# Nanobody mutations against an MBL fold metallo-hydrolase

The target is an MBL fold metallo-hydrolase from Trueperella pecoris.

Target sequence: MYGIGVYVVGPWQANCYVLSATGSVIIDPGAEPEVLLKALGGRNLEGILLTHCHSDHIGAVNELVAATGAPVYIGLHDAEGARDPRLSGFFEEGSSYAVNDFAAEWGDGHVFDWTGGTLEVIATPGHTPGSVCFLDRKNSVIYTGDTLFADGIGSTQYARASRTDLVKSLKKLGALPEELRILPGHGMSSTLRIEKLRNPYLI

Starting nanobody, numbered sequentially along the chain: QVQLVETGGGLVQPGGSLRLSCTASGFEFGLNDMTWYRQAPGKQRELVAVIFSFGNRKNYTDSVRGRFTISRDNTKNMVYLQMNSLKPEDTAVYYCNVKGSSSWGQGTQVTVSS

Co-folded model of the target and the binder:
Amino acid sequence: MYGIGVYVVGPWQANCYVLSATGSVIIDPGAEPEVLLKALGGRNLEGILLTHCHSDHIGAVNELVAATGAPVYIGLHDAEGARDPRLSGFFEEGSSYAVNDFAAEWGDGHVFDWTGGTLEVIATPGHTPGSVCFLDRKNSVIYTGDTLFADGIGSTQYARASRTDLVKSLKKLGALPEELRILPGHGMSSTLRIEKLRNPYLI
Amino acid sequence: QVQLVETGGGLVQPGGSLRLSCTASGFEFGLNDMTWYRQAPGKQRELVAVIFSFGNRKNYTDSVRGRFTISRDNTKNMVYLQMNSLKPEDTAVYYCNVKGSSSWGQGTQVTVSS
Repeated sequence: MYGIGVYVVGPWQANCYVLSATGSVIIDPGAEPEVLLKALGGRNLEGILLTHCHSDHIGAVNELVAATGAPVYIGLHDAEGARDPRLSGFFEEGSSYAVNDFAAEWGDGHVFDWTGGTLEVIATPGHTPGSVCFLDRKNSVIYTGDTLFADGIGSTQYARASRTDLVKSLKKLGALPEELRILPGHGMSSTLRIEKLRNPYLI
Repeated sequence: QVQLVETGGGLVQPGGSLRLSCTASGFEFGLNDMTWYRQAPGKQRELVAVIFSFGNRKNYTDSVRGRFTISRDNTKNMVYLQMNSLKPEDTAVYYCNVKGSSSWGQGTQVTVSS
């Protein structure tokens, strides 16, 4: 199994996951690119994977790309949001930061292979139109971004959010194997079993 | 419709304390991260504190860390900001908000002056 480093970054305390095997993958590099570059330890950065387009999850992408040349991937309907500071939330933070270039925009069921294994894309719109989870089926891990948290779910107060879509996406996640370890965009890890028993929004 | 009503501001001497309150409505309060911002004359509105919807997690801008405490009461849909050891540079209009919303209340004026 590859190593998982969790880096809590920026003022919104978003979880950035640095996956390490022969090479590395970064999920949601929201801030502090110097810390994240050191975490790579000289490994090739095989991909920057974004669960969604919000500022606290993408805010170090450009710096990582400049340093590594790594390809950037996002869910199909969130590239527009990442390019527009008003949709990502950078505008309200006083910033014009945007992520413009993507190697691909992934749909539901896409499979990403890297030196540490395989990540399957699960489309989970609601918090944003292009929100995705990354499923590591072999190692029983799912990176849920801001769709599902320990004892919580993603807010739908954002532009282009949909509570109806979020409810459908949560039902989709609830059908997955209960042993899955949930690694969310914020806060503590959990398991799908625990969340189905105790999360008021999955009960 | 998001509605936010801030209260508790006033005039206080340096070193003093104030407790701000925010009543929130028009959204699912318990699902949402709540914030305090402030805006001093001639300056941009800046984030002061955030309290997350879960995990008993909070964060603060560096200039207030250790002096201000954000808290929430999900049964009353209220957010609070306890401000201790106040300094003249804390003088501003203070606003609460819900993360992700562009709707703002009227705010509450805090003035720290000798």

All structures and effects described here are computed predictions, not measurements.

## CDR3 and the framework-facing ends of the loops

The first design combines M34L, K58R and K99R. In the nanobody, M34 has no stable target contact, K58 grazes the target's Q13, and CDR3 residue K99 rests against the target's W12 and Y158 while forming a salt bridge with D56. Together the mutations are expected to enhance affinity, and all three are kept. L34 and R58 engage the target no more than their predecessors, while R99 retains W12 and the D56 salt bridge. Arginine's broad charged group may suit this acidic, aromatic site, but this design cannot separate the three effects.

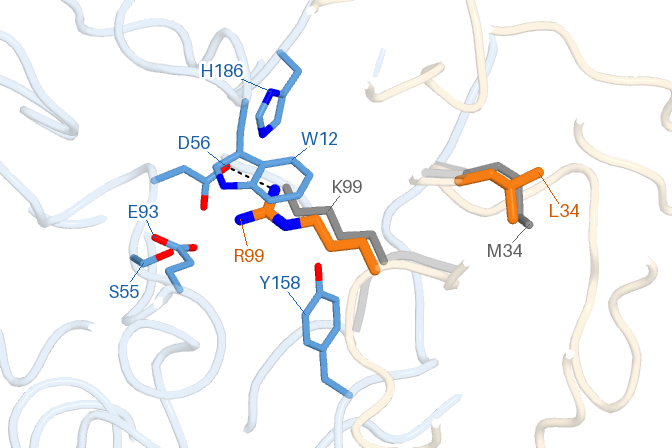
K99R and M34L, with old side chains in gray, new ones in orange, and target residues including W12, D56, E93 and Y158 in blue. Only one of the repeated predictions is pictured each time, with dashes for its possible hydrogen bonds; the discussion ignores those that don't recur across predictions.

Next door, G100L adds a side chain where glycine only brushes the target's Q157 and Y158. Predicted affinity decreases. L100 lies against target residues H54, G89 and Y158, and the nanobody's R99 gains a hydrogen bond to S55 and a salt bridge with E93. These additions do not explain the loss; perhaps the loop needs glycine's small size or flexibility. G100 stays.

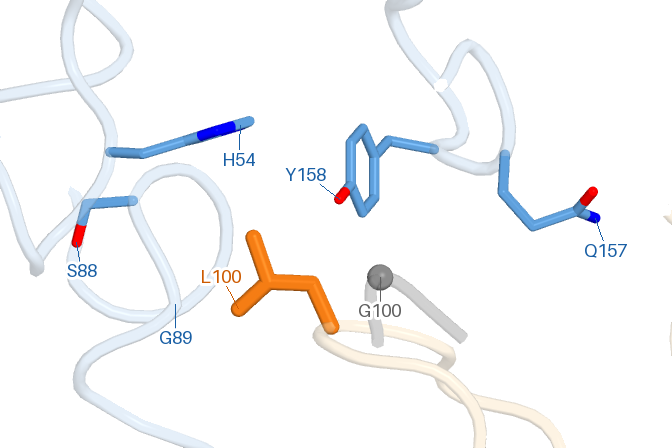
G100L with target residues H54, G89, Q157 and Y158.

## CDR2 and CDR1

F54Y adds a hydroxyl to a CDR2 ring that sits against the target's H186 and G187. Predicted affinity is essentially unchanged. Y54 keeps that packing and hydrogen-bonds to H186, a gain that may merely repay the cost of pulling the hydroxyl out of water. F54 is retained.

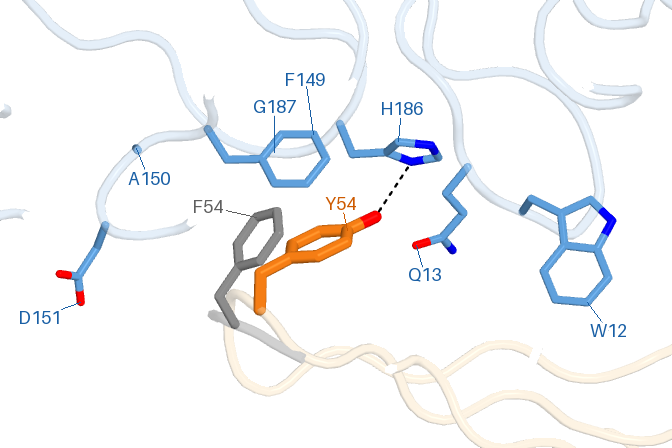
F54Y with target residues F149, H186 and G187.

V50Y enlarges a CDR2 side chain that touches the target's W12. This design comes out behind the best design so far in the prediction. Tyrosine still meets W12 but finds no new partner, suggesting that the space beside the tryptophan accommodates valine more comfortably.

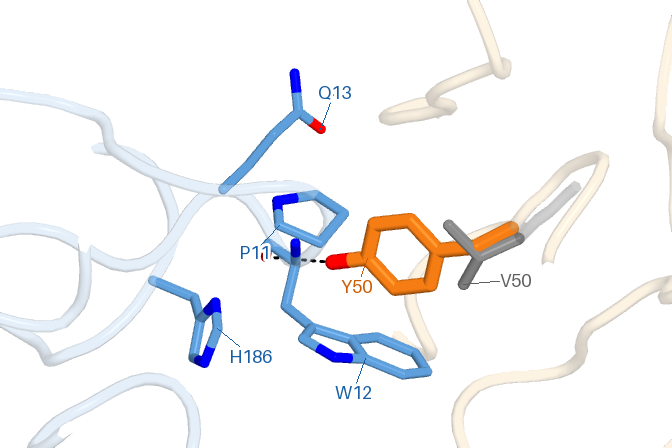
V50Y with target residues P11, W12 and Q13.

In CDR1, L31G removes a side chain that leans on the target's I153 and Y201. The mutation is predicted to be helpful and is carried forward. G31 makes only glancing contact with the target's S155, so added packing cannot account for the gain. Glycine may let the loop settle into a shape that leucine hinders.

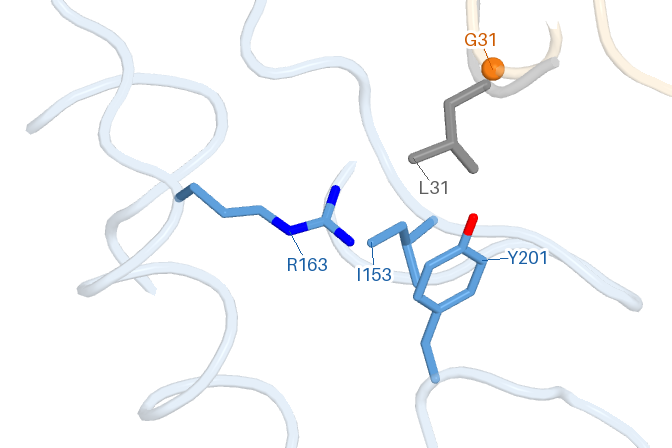
L31G with target residues I153, R163 and Y201.

F52N replaces the CDR2 ring lying against the target's W12 and Q13 with a small amide. Predicted affinity decreases sharply. N52 holds no lasting contact with the target, probably because it lacks the reach and broad nonpolar face needed to cover these residues. F52 stays.

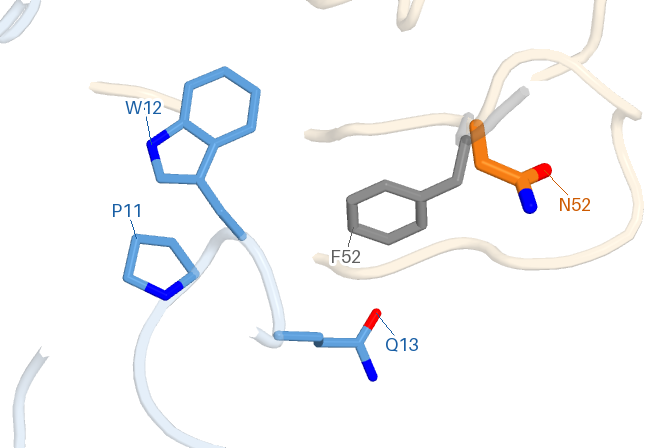
F52N with target residues P11, W12 and Q13.

G30S changes a CDR1 position that does not consistently touch the target. The design comes out ahead in the prediction and becomes the best design so far. S30 also stays clear of the target, leaving the gain unexplained by contacts. One possibility is that serine steadies the loop beside the flexible G31.

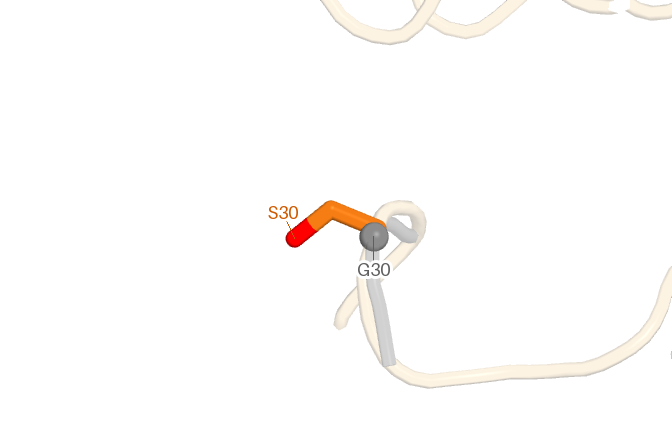
G30S, with no target residue near enough to be drawn.

V50A trims the valine that contacts the target's W12. This is expected to reduce affinity greatly. A50 still touches W12, but other nanobody residues shift: N59 trades packing on the target's Q13 for P11, and R99 loses Y158. With both tyrosine and alanine trailing valine, the position appears to need a medium-sized hydrophobic side chain.

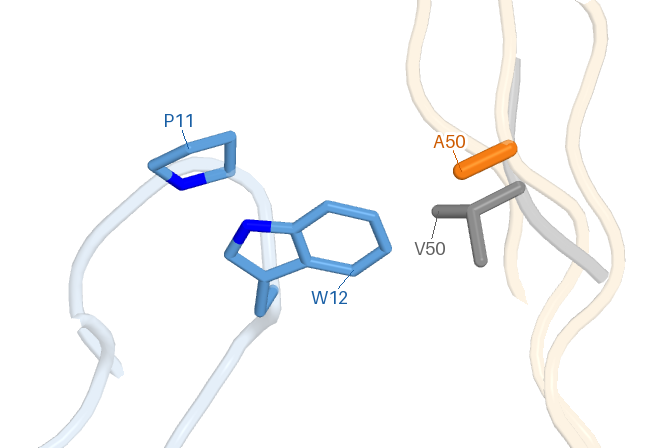
V50A with target residues P11 and W12.

The next design combines G31S, N32D and F52G. Beforehand, G31 skims the target's S155, N32 hydrogen-bonds to it, and F52 covers W12 and Q13. The combination falls far behind in the prediction and is dropped.

S31 lightly touches the target's I153 and Y201, D32 keeps the S155 bond, and G52 loses steady contact. Elsewhere, the nanobody's R57 moves its hydrogen bond from Q13 to the W12 backbone, while its E28 and R99 gain packing on Y201 and D56, respectively. Given F52N, the missing ring is a likely cause, although the other mutations may contribute.

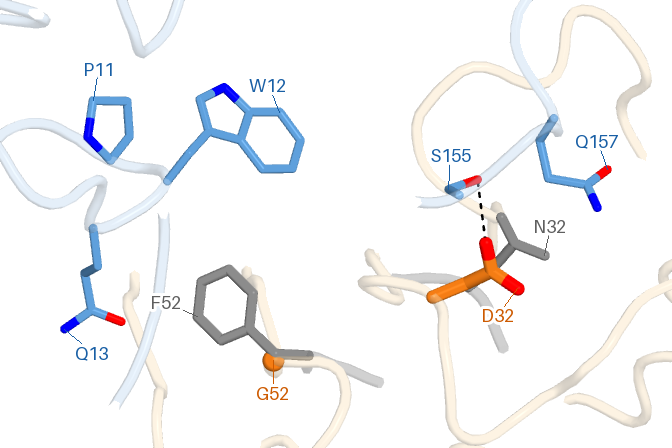
N32D and F52G with target residues W12, Q13, S155 and Q157.

## CDR3 and the base of CDR1

In the best design so far, R99 lies against the target's W12 and Y158 and forms salt bridges with D56 and E93. R99L substitutes a shorter, uncharged side chain and is predicted to be very harmful. The nanobody can no longer be placed confidently on the target, so its new contacts are unknown. Leucine cannot pair with the acidic residues, which suggests that hydrophobic bulk alone is insufficient here.

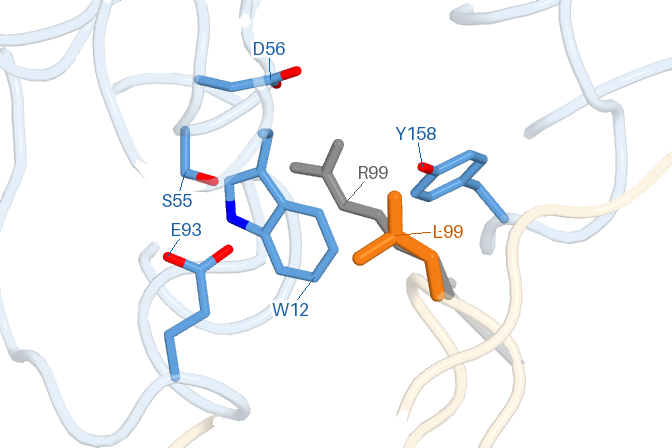
R99L laid onto the earlier design's pose, with target residues W12, D56, E93 and Y158.

G100E introduces an acid where glycine lightly contacts the target's Q157, Y158 and A159. Predicted affinity drops steeply. E100 presses against Y158, and the nanobody's R99 loses its own contact with that ring. Since leucine also trails glycine, any sizeable side chain may disturb this loop, and negative charge near the target's E92 may add a further penalty.

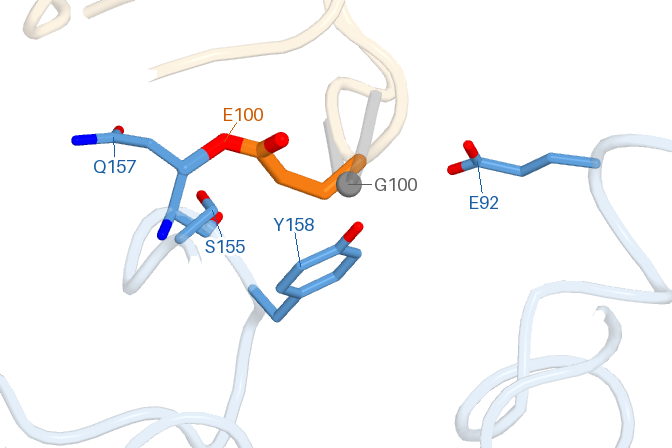
G100E with target residues E92, Q157 and Y158.

L34M restores the starting residue at a nanobody position without stable target contact. The reversal is expected to reduce affinity, so L34 stays. M34 does not engage the target either. This position usually points into the nanobody core, where leucine may support CDR1 better, and it plausibly supplies part of the first design's gain.

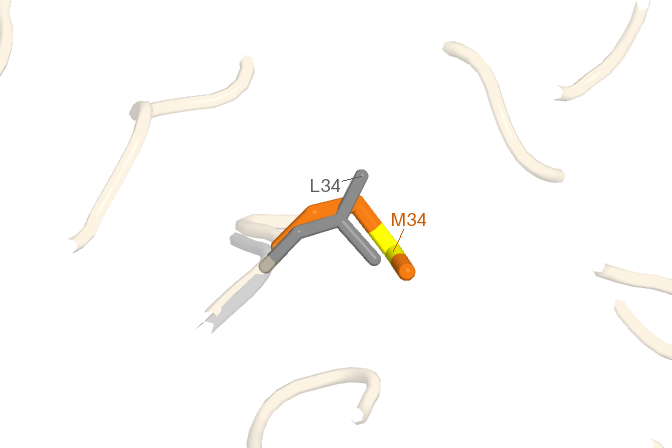
L34M, with no target residue within drawing range.

## Outer positions of the CDR loops

F54Y, R57P and R58T alter CDR2 together. In the best design so far, F54 rests on the target's F149, R57 hydrogen-bonds to Q13, and R58 grazes Q13. This design comes out behind in the prediction. Y54 keeps F149, but P57 and T58 only brush Q13, and the nanobody's R99 loses the target's Y158. Because F54Y alone is neutral in an earlier background, the lost hydrogen bond or proline's backbone constraint is a likelier cause, though neither is isolated.

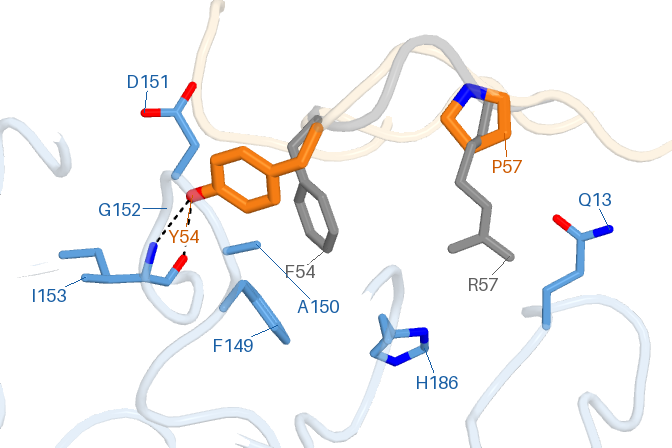
F54Y and R57P with target residues Q13, F149 and H186.

R99P replaces the CDR3 arginine that contacts the target's W12, Y158, D56 and E93. A large decrease in affinity is predicted, and the complex has no reliable modelled arrangement. Like leucine, proline removes the positive charge, and it may also distort the base of the loop.

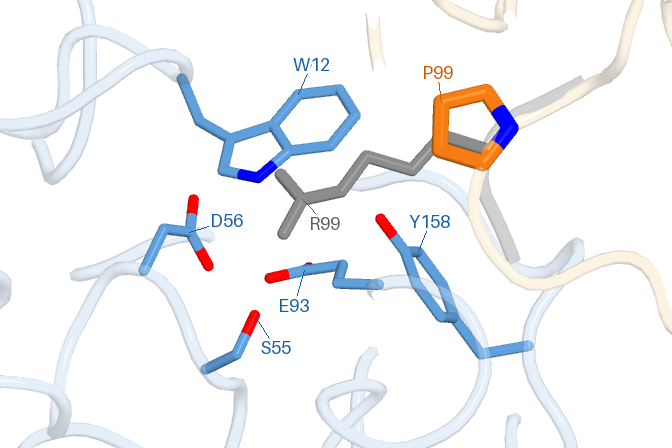
R99P superimposed on the earlier design's pose, with target residues W12, D56, E93 and Y158.

N32S, R57T and S102H change one position in each CDR. N32 and R57 hydrogen-bond to the target's S155 and Q13, respectively, and S102 sits against E92. The set is predicted to be harmful and is not kept.

S32 only skims the target's S155 and Q157, and T57 loses steady contact. H102 hydrogen-bonds to E92 and packs against both it and R86. Meanwhile, the nanobody's F52 exchanges Q13 for H186, and R99 loses its E93 salt bridge. The lost polar contacts probably outweigh the histidine's additions, but the individual effects remain unresolved.

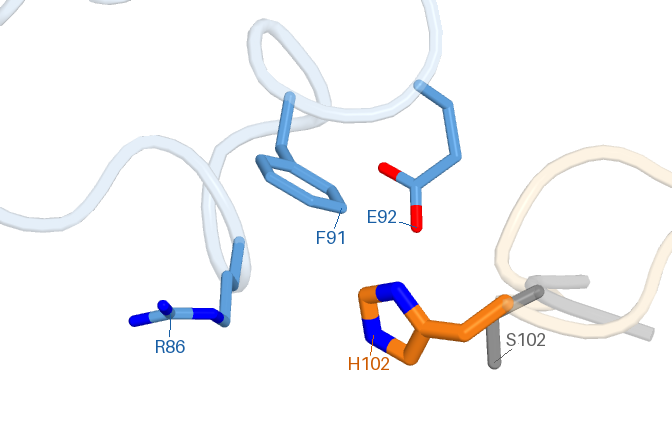
S102H with target residues R86, F91 and E92.

## What the target wants from a binder

The best design overall carries G30S, L31G, M34L, K58R and K99R. It comes out far ahead of the start in the prediction, with a confidently modelled interface.

Final sequence: QVQLVETGGGLVQPGGSLRLSCTASGFEFSGNDLTWYRQAPGKQRELVAVIFSFGNRRNYTDSVRGRFTISRDNTKNMVYLQMNSLKPEDTAVYYCNVRGSSSWGQGTQVTVSS

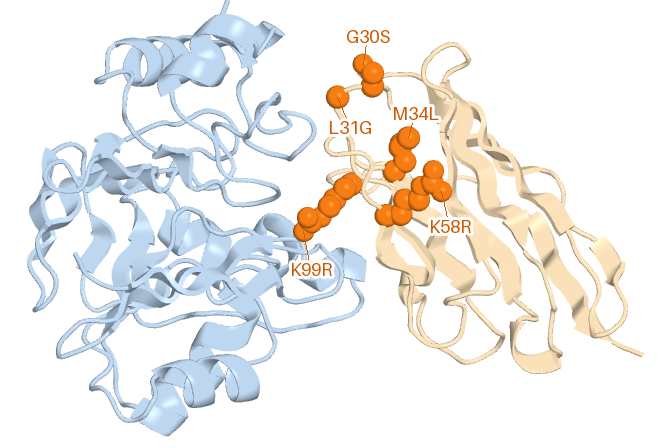
The whole final complex, with the target in pale blue, the nanobody in pale orange, and side chains that differ from the start as orange spheres.

The predictions favor a binder that surrounds the target's W12 and answers the nearby acids D56 and E93. On the nanobody, that means a long, positively charged side chain at 99, an aromatic ring at 52, and a medium-sized hydrophobic residue such as valine at 50, with T35 and L47 also touching W12. Position 54 accepts phenylalanine or tyrosine.

Around this center, the modelled interface has hydrogen bonds from nanobody N32 to target S155, R57 to Q13, N59 to the P11 backbone and W104 to E92, plus a salt bridge from E28 to R163. These seem worth preserving, though none is tested alone. The predictions also favor S30, G31, L34 and G100, probably through loop shape.

They disfavor removing the charge at 99 or the ring at 52, shrinking or greatly enlarging V50, and placing bulk or an acid at 100. Extra contacts alone do not reliably raise predicted affinity against this target.